Mutating a minibinder against an ArsR-type protein

The binder covers a mostly helical surface of its target, an HTH ArsR-type domain-containing protein. Residues near both ends of the target chain form a hydrophobic patch there, bordered by charged side chains.

Target sequence: MDIDLIFKALANPTRRQILEWLKRPEDYLSVEQCGGFTRGVCAGNIEQLGKVSQSTMSNHLSVLQQAGLIQVEKYGQWSYFSRNEQLIQQYIEFLKNSL

Starting 73-residue minibinder: SDEEEAEKIIEALGRIRERMARAFREDGGNSEEASEEFVSIFLGTLAILYDYAEENGNEPLMKELAEVRAQFQ

Here is the predicted structure of the unmutated complex.
């Protein structure tokens, strides 16, 4: 777990919004249109939710992934993103035990 | 207990808030951009902790975190 990468990743409102969307994507996206979210949310659907360019969104996802806050599963030609709950729990334990 | 966990987490937030504020001062100055970055990191941490509290049904923690979040709105 790299705390400096986590701080940097969380210092942007769009990246925080992405984490919120990935928590319960059915609150923001049609399950029927997306085929469910078992593997996560594909990049195209996240781009649809965000009001930023495709390249800007790809950069945001990369920053979150490098911090370990999200993970990617590739299936066919598509990339599916989900929250990394294990690392997020490690961050919470770090906060409880820090300082 | 839920109340003990809430107390520990709120104390940790206070320590992180103070640690970051000190680091900004020790860098030889205070800038608008550095203050906005600090607030952004702190808000991100609050969101993560709120999700944690909700998943665990820790209502005392949810209440405390909502009160802290309101200070920044």
């Amino acid at each position: 777990m790299d705390i400096d990468l986590i701080f940097k990743a969380l210092a942007n409102p769009t990246r925080r919004q992405i984490l919120e969307w990935l928590k319960r994507p059915e609150d923001y996206l049609s399950v029927e249109q997306c085929g469910g979210f078992t593997r996560g949310v594909c990049a195209g659907n996240i781009e649809q939710l965000g009001k930023v360019s495709q390249s800007t969104m790809s950069n945001h996802l990369s920053v979150l992934q490098q911090a370990g806050l999200i993970q990617v599963e590739k299936y066919g030609q598509w990339s599916y993103f989900s929250r990394n709950e294990q690392l997020i729990q490690q961050y919470i334990e770090f906060l409880k035990n820090s300082l | 207990s839920d109340e003990e966990e809430a107390e520990k987490i709120i104390e940790a937030l206070g320590r992180i808030r103070e640690r970051m504020a000190r680091a900004f001062r020790e860098d030889g100055g205070n800038s608008e951009e550095a203050s906005e970055e600090f607030v952004s990191i702190f808000l991100g941490t609050l969101a993560i902790l709120y999700d944690y509290a909700e998943e665990n049904g820790n209502e005392p923690l949810m209440k405390e975190l909502a009160e802290v979040r309101a200070q920044f709105q």

All structures and effects on binding are computed, not measured. Each mutant is made from the best design so far, the incumbent, and compared with it.

With Tyr52Met, in the binder's second helix, predicted affinity falls. The tyrosine rests against target Ile92 and hydrogen-bonds to target Lys96, whereas the mutant cannot be placed reliably on the target. A flexible methionine may be a poor substitute for a flat, polar ring. The starting design stays.

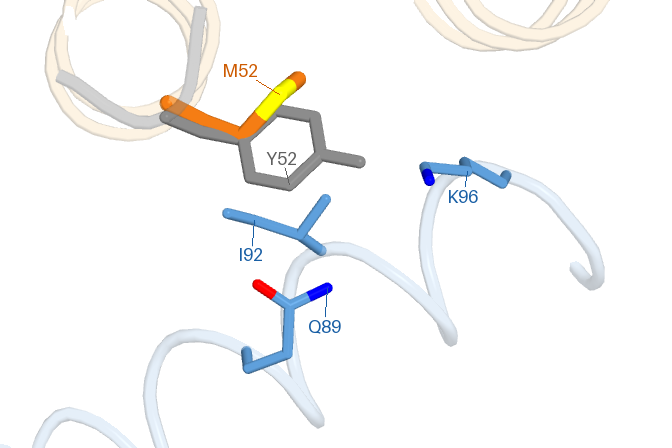
Tyr52Met near target Gln89, Ile92 and Lys96, with the old side chain gray, the new one orange and target residues blue. These views use one predicted model apiece and draw its polar contacts as dashes; the description keeps to bonds found in a majority of the models.

Ile48Glu, one turn earlier, ranks worse. Isoleucine sits among target Leu10, Ile88 and Ile92, and burying a carboxylate in such nonpolar surroundings is probably costly. The mutant's own contacts are uncertain.

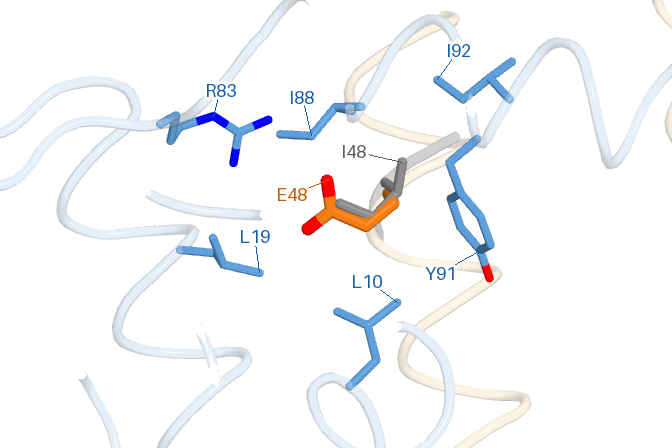
Ile48Glu among target Leu10, Ile88, Tyr91 and Ile92.

Ser40Val/Thr45Tyr is expected to be a weaker binder. In the incumbent's second helix, Ser40 touches target Ala11 and its backbone bonds to target Arg16, while Thr45 hydrogen-bonds to target Tyr91 and meets target Leu95. No dependable complex emerges for the mutant. Tyrosine may be too bulky here, but either mutation could be responsible.

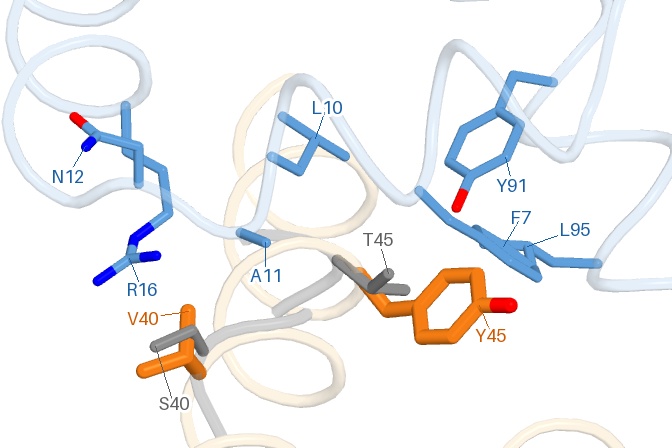
Ser40Val/Thr45Tyr with target Ala11, Arg16, Tyr91 and Leu95.

Leu49Lys decreases predicted affinity. This second-helix leucine lies against target Ile92 and Leu95, neither of which can compensate a charge. That mismatch is a likely cause, although the lysine's position is unresolved.

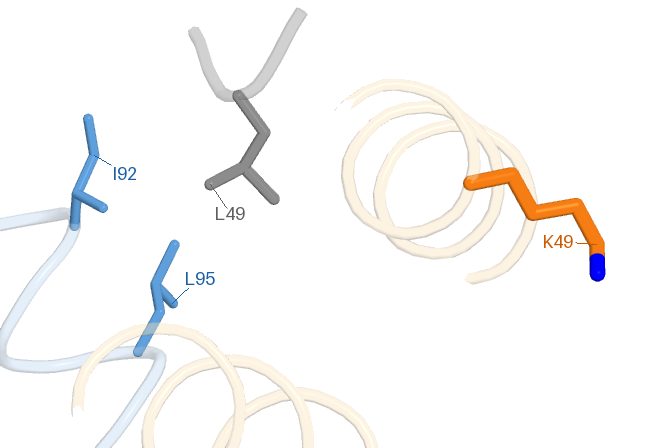
Leu49Lys, overlaid on the earlier design's pose, beside target Ile92 and Leu95.

Met20Leu/Ile48Val/Tyr52Thr ranks worse and lacks a clear binding mode. Met20, in the binder's first helix, has no consistent target partner. The other mutations both shrink side chains that cover target Ile92, so lost packing is plausible, though their effects cannot be separated.

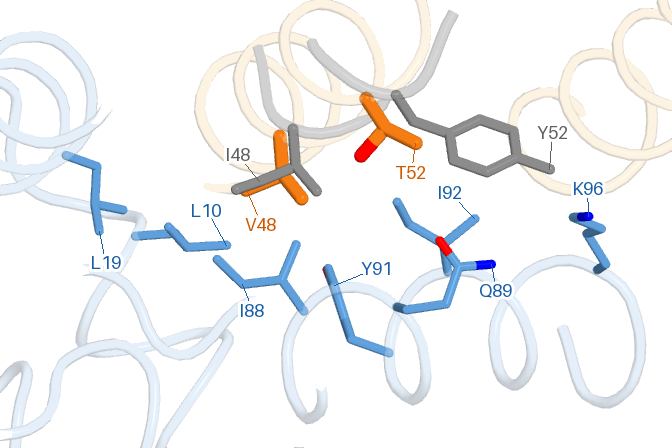
Ile48Val and Tyr52Thr with target Leu10, Ile88, Ile92 and Lys96.

For Tyr52Ile, predicted affinity decreases, and the starting design remains the incumbent. The tyrosine's contacts with target Ile92 and Lys96 give way to an uncertain arrangement. Together with the methionine result, this suggests that hydrophobicity alone is not enough here.

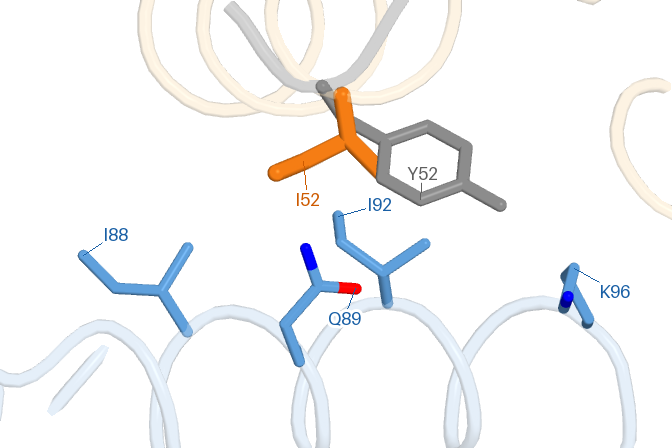
Tyr52Ile near target Ile88, Ile92 and Lys96.

Lys8Glu/Ile16Val/Asp51Glu ranks better and becomes the incumbent. In the first helix, Glu8 gains a contact with target Lys96, and Val16 keeps the one with target Leu99. In the second, Glu51 retains a salt bridge to target Arg83 without the aspartate's close approach to target Glu20. Target Lys23 now pairs with binder Glu55 instead of binder residues 51 and 54. Reduced repulsion may help, but no mutation is tested alone.

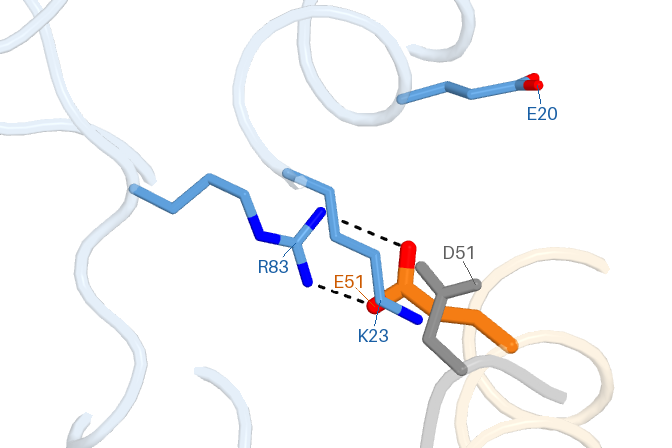
Asp51Glu with target Glu20, Lys23 and Arg83.

With Glu8Asn/Ala47Lys/Glu55Phe, predicted affinity falls sharply. The binder gives up acidic side chains beside target Lys96 and Lys23, and adds a lysine where its second-helix Ala47 grazes target Arg16. The resulting complex is unreliable, but all three changes plausibly make the binder a poorer match for these positive residues.

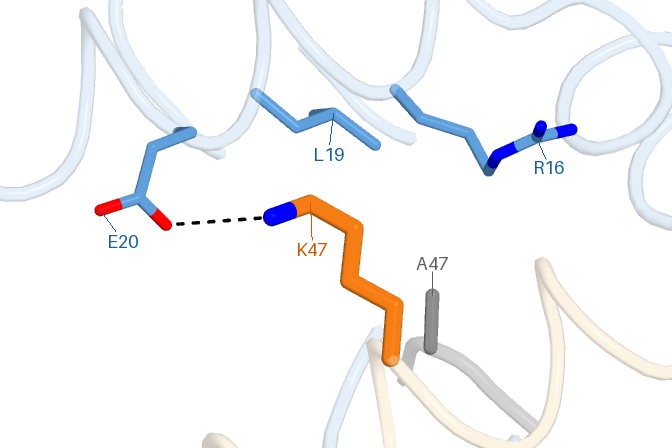
Ala47Lys near target Arg16, Leu19 and Glu20.

Ser40Asn raises predicted affinity and is carried forward. Serine and asparagine both touch target Ala11. An amide offers more hydrogen-bonding options, but the contacts do not explain the gain.

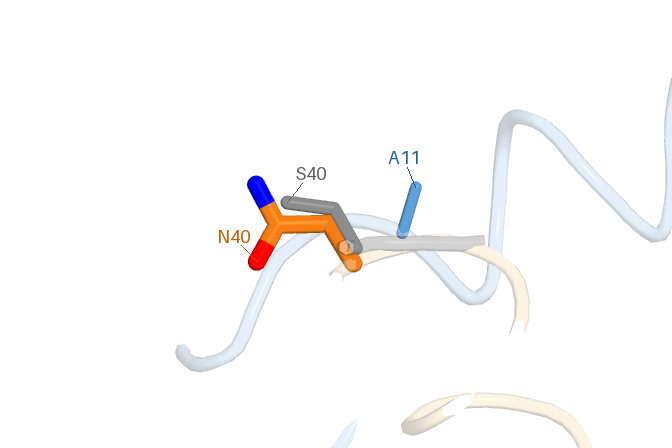
Ser40Asn beside target Ala11.

Arg19Tyr, in the first helix, is expected to be a stronger binder and takes over as incumbent. Arginine contacts target Leu99, and tyrosine keeps that contact while also reaching target Phe7. Its ring probably covers this hydrophobic surface better than a charged chain does.

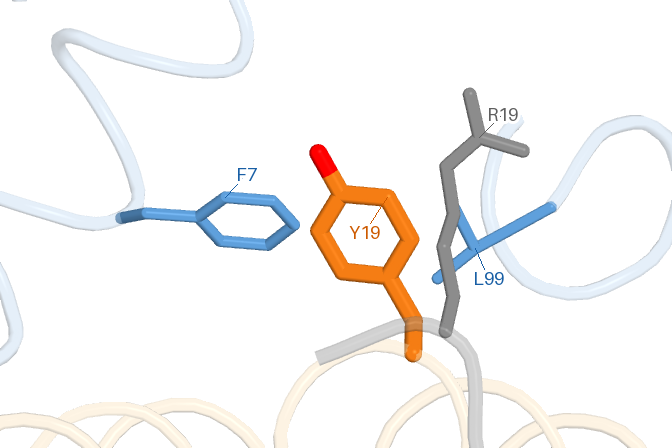
Arg19Tyr with target Phe7 and Leu99.

Arg15Trp/Ile41Leu/Ile48Val ranks far worse, with no trustworthy placement. In the incumbent, first-helix Arg15 hydrogen-bonds to the target backbone at Leu95 and Lys96, Ile41 meets target Phe7, and Ile48 meets target Leu10 and Ile92. Tryptophan cannot reproduce arginine's array of donors, and valine may leave a gap. Both mutants containing Ile48Val lose, yet neither isolates it.

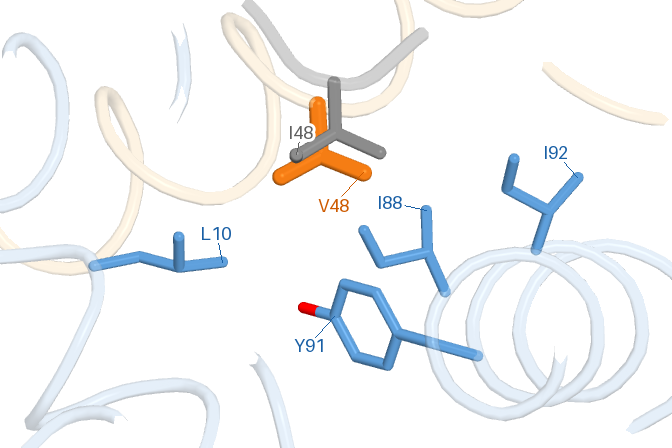
Ile48Val among target Leu10, Ile88, Tyr91 and Ile92.

With Tyr52His, predicted affinity increases, and the mutation is kept. In the incumbent, the tyrosine touches target Ile92 but no longer bonds to target Lys96. Histidine preserves the Ile92 contact, while binder Asn40 loses a backbone hydrogen bond to target Arg16, so the contacts leave the gain unexplained. Set against methionine, isoleucine and threonine, histidine suggests a preference for a flat, polar ring.

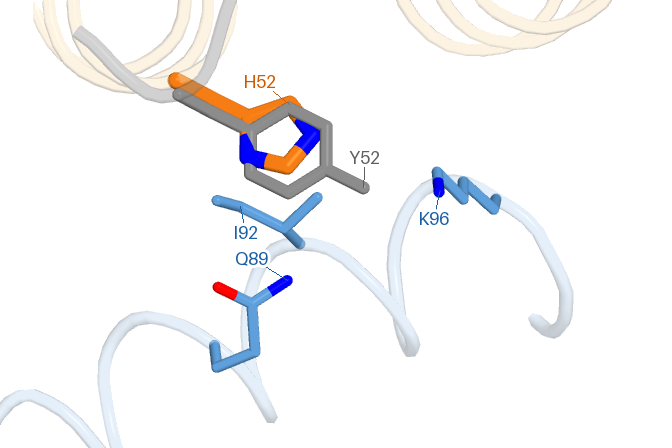
Tyr52His near target Gln89, Ile92 and Lys96.

Glu37Phe/Ile41Ala ranks better and replaces the incumbent. Glu37, in the second helix, has no regular partner, whereas phenylalanine lies against target Lys8 and Ala11. Alanine only brushes target Phe7 and Ala11, giving up isoleucine's firmer contact with Phe7. Binder Val16 also reaches target Leu95, and binder Asn40 regains its backbone bond. Adding a ring while trimming its neighbor may let the helices settle more closely.

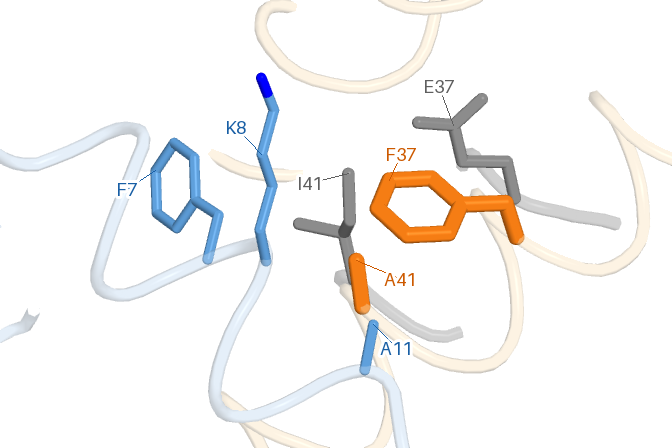
Glu37Phe/Ile41Ala with target Phe7, Lys8 and Ala11.

Ala12Leu/Ala41Gln/Gly44Lys is expected to be a much weaker binder. All three original residues are small and face the target: first-helix Ala12 at target Leu95, Ala41 near target Phe7 and Ala11, and Gly44 near target Leu10 and Arg16. Larger side chains probably crowd the interface, though the mutant's geometry is too uncertain to say where.

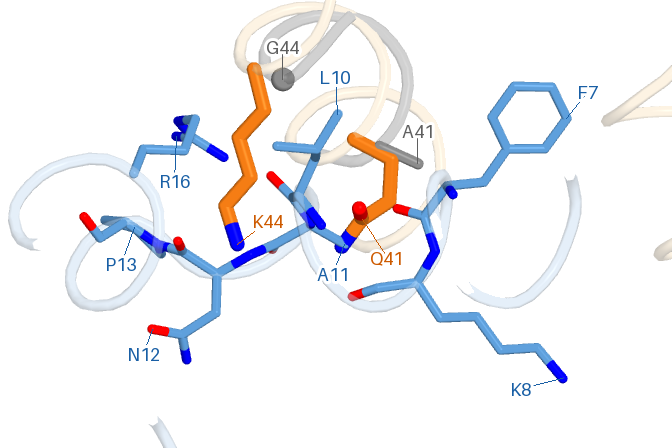
Ala41Gln and Gly44Lys, overlaid on the earlier design's pose, with target Phe7, Leu10, Ala11 and Arg16.

Tyr19Ser/Thr45Asn lowers predicted affinity. Binder Tyr19 by now hydrogen-bonds to target Asp4 as well as touching target Phe7 and Leu99, and serine keeps none of this. Asn45 retains threonine's contact and hydrogen bond with target Tyr91, while target Leu95 trades binder Val16 for Leu49. The missing ring seems the likelier cause, although it is not tested separately.

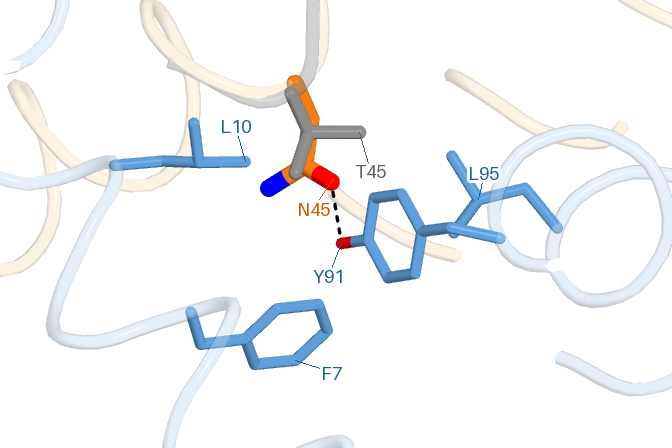
Thr45Asn with target Phe7, Leu10, Tyr91 and Leu95.

For Ala23Leu/Glu51Asn/Glu55Asp, predicted affinity rises, and all three are kept. In the first helix, Leu23 reaches target Asp4, Phe7 and Lys8, where alanine makes no lasting contact. Binder Phe24 joins the interface too, although binder Phe37 loses target Lys8 and the backbone bond of binder Asn40 lapses. Asn51 still touches target Lys23, shedding salt bridges to it and to target Arg83, but also like-charge encounters with target Glu20 and Glu85. Asp55 preserves its position's bridge to Lys23. Broader packing and reduced repulsion may both contribute.

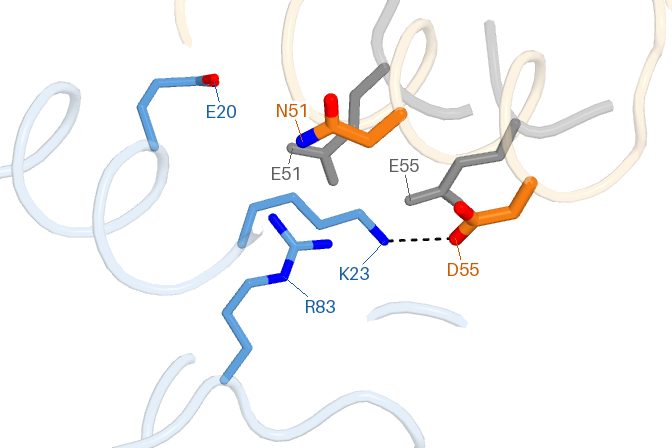
Glu51Asn and Glu55Asp with target Glu20, Lys23 and Arg83.

This last mutant is the best design overall, ranking far better than the start, with a confidently predicted interface. It carries Lys8Glu/Ile16Val/Arg19Tyr/Ala23Leu/Glu37Phe/Ser40Asn/Ile41Ala/Asp51Asn/Tyr52His/Glu55Asp.

Final sequence: SDEEEAEEIIEALGRVREYMARLFREDGGNSEEASEFFVNAFLGTLAILYNHAEDNGNEPLMKELAEVRAQFQ

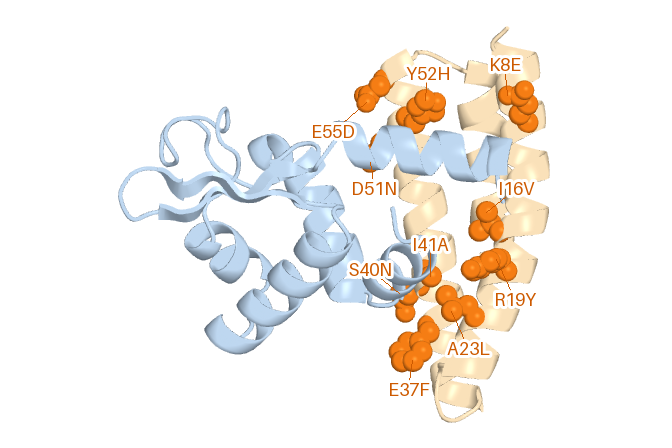
The final complex, with the target pale blue, the binder pale orange and side chains that differ from the start as orange spheres.

The predictions favor a binder that covers the target's hydrophobic patch broadly. Binder positions 48 and 49 suit aliphatic side chains against target Ile92 and its neighbors, and position 52 suits a polar ring, with histidine the best tried. Around target Phe7, Lys8 and Ala11, the favored binder residues are tyrosine at 19, asparagine at 40 and, on the evidence of combined mutations, leucine at 23 and phenylalanine at 37.

Less directly, the predictions favor small residues at binder positions 12, 41 and 44, retention of the hydrogen-bonding Arg15 and Thr45, and acidic groups near target Lys23 and Lys96. Binder position 51 faces mixed charges and can be neutral. They disfavor charge at 48 or 49, loss of the ring at 19 or 52, added bulk where the helices approach closely, and a more positive binder surface opposite the target's basic rim.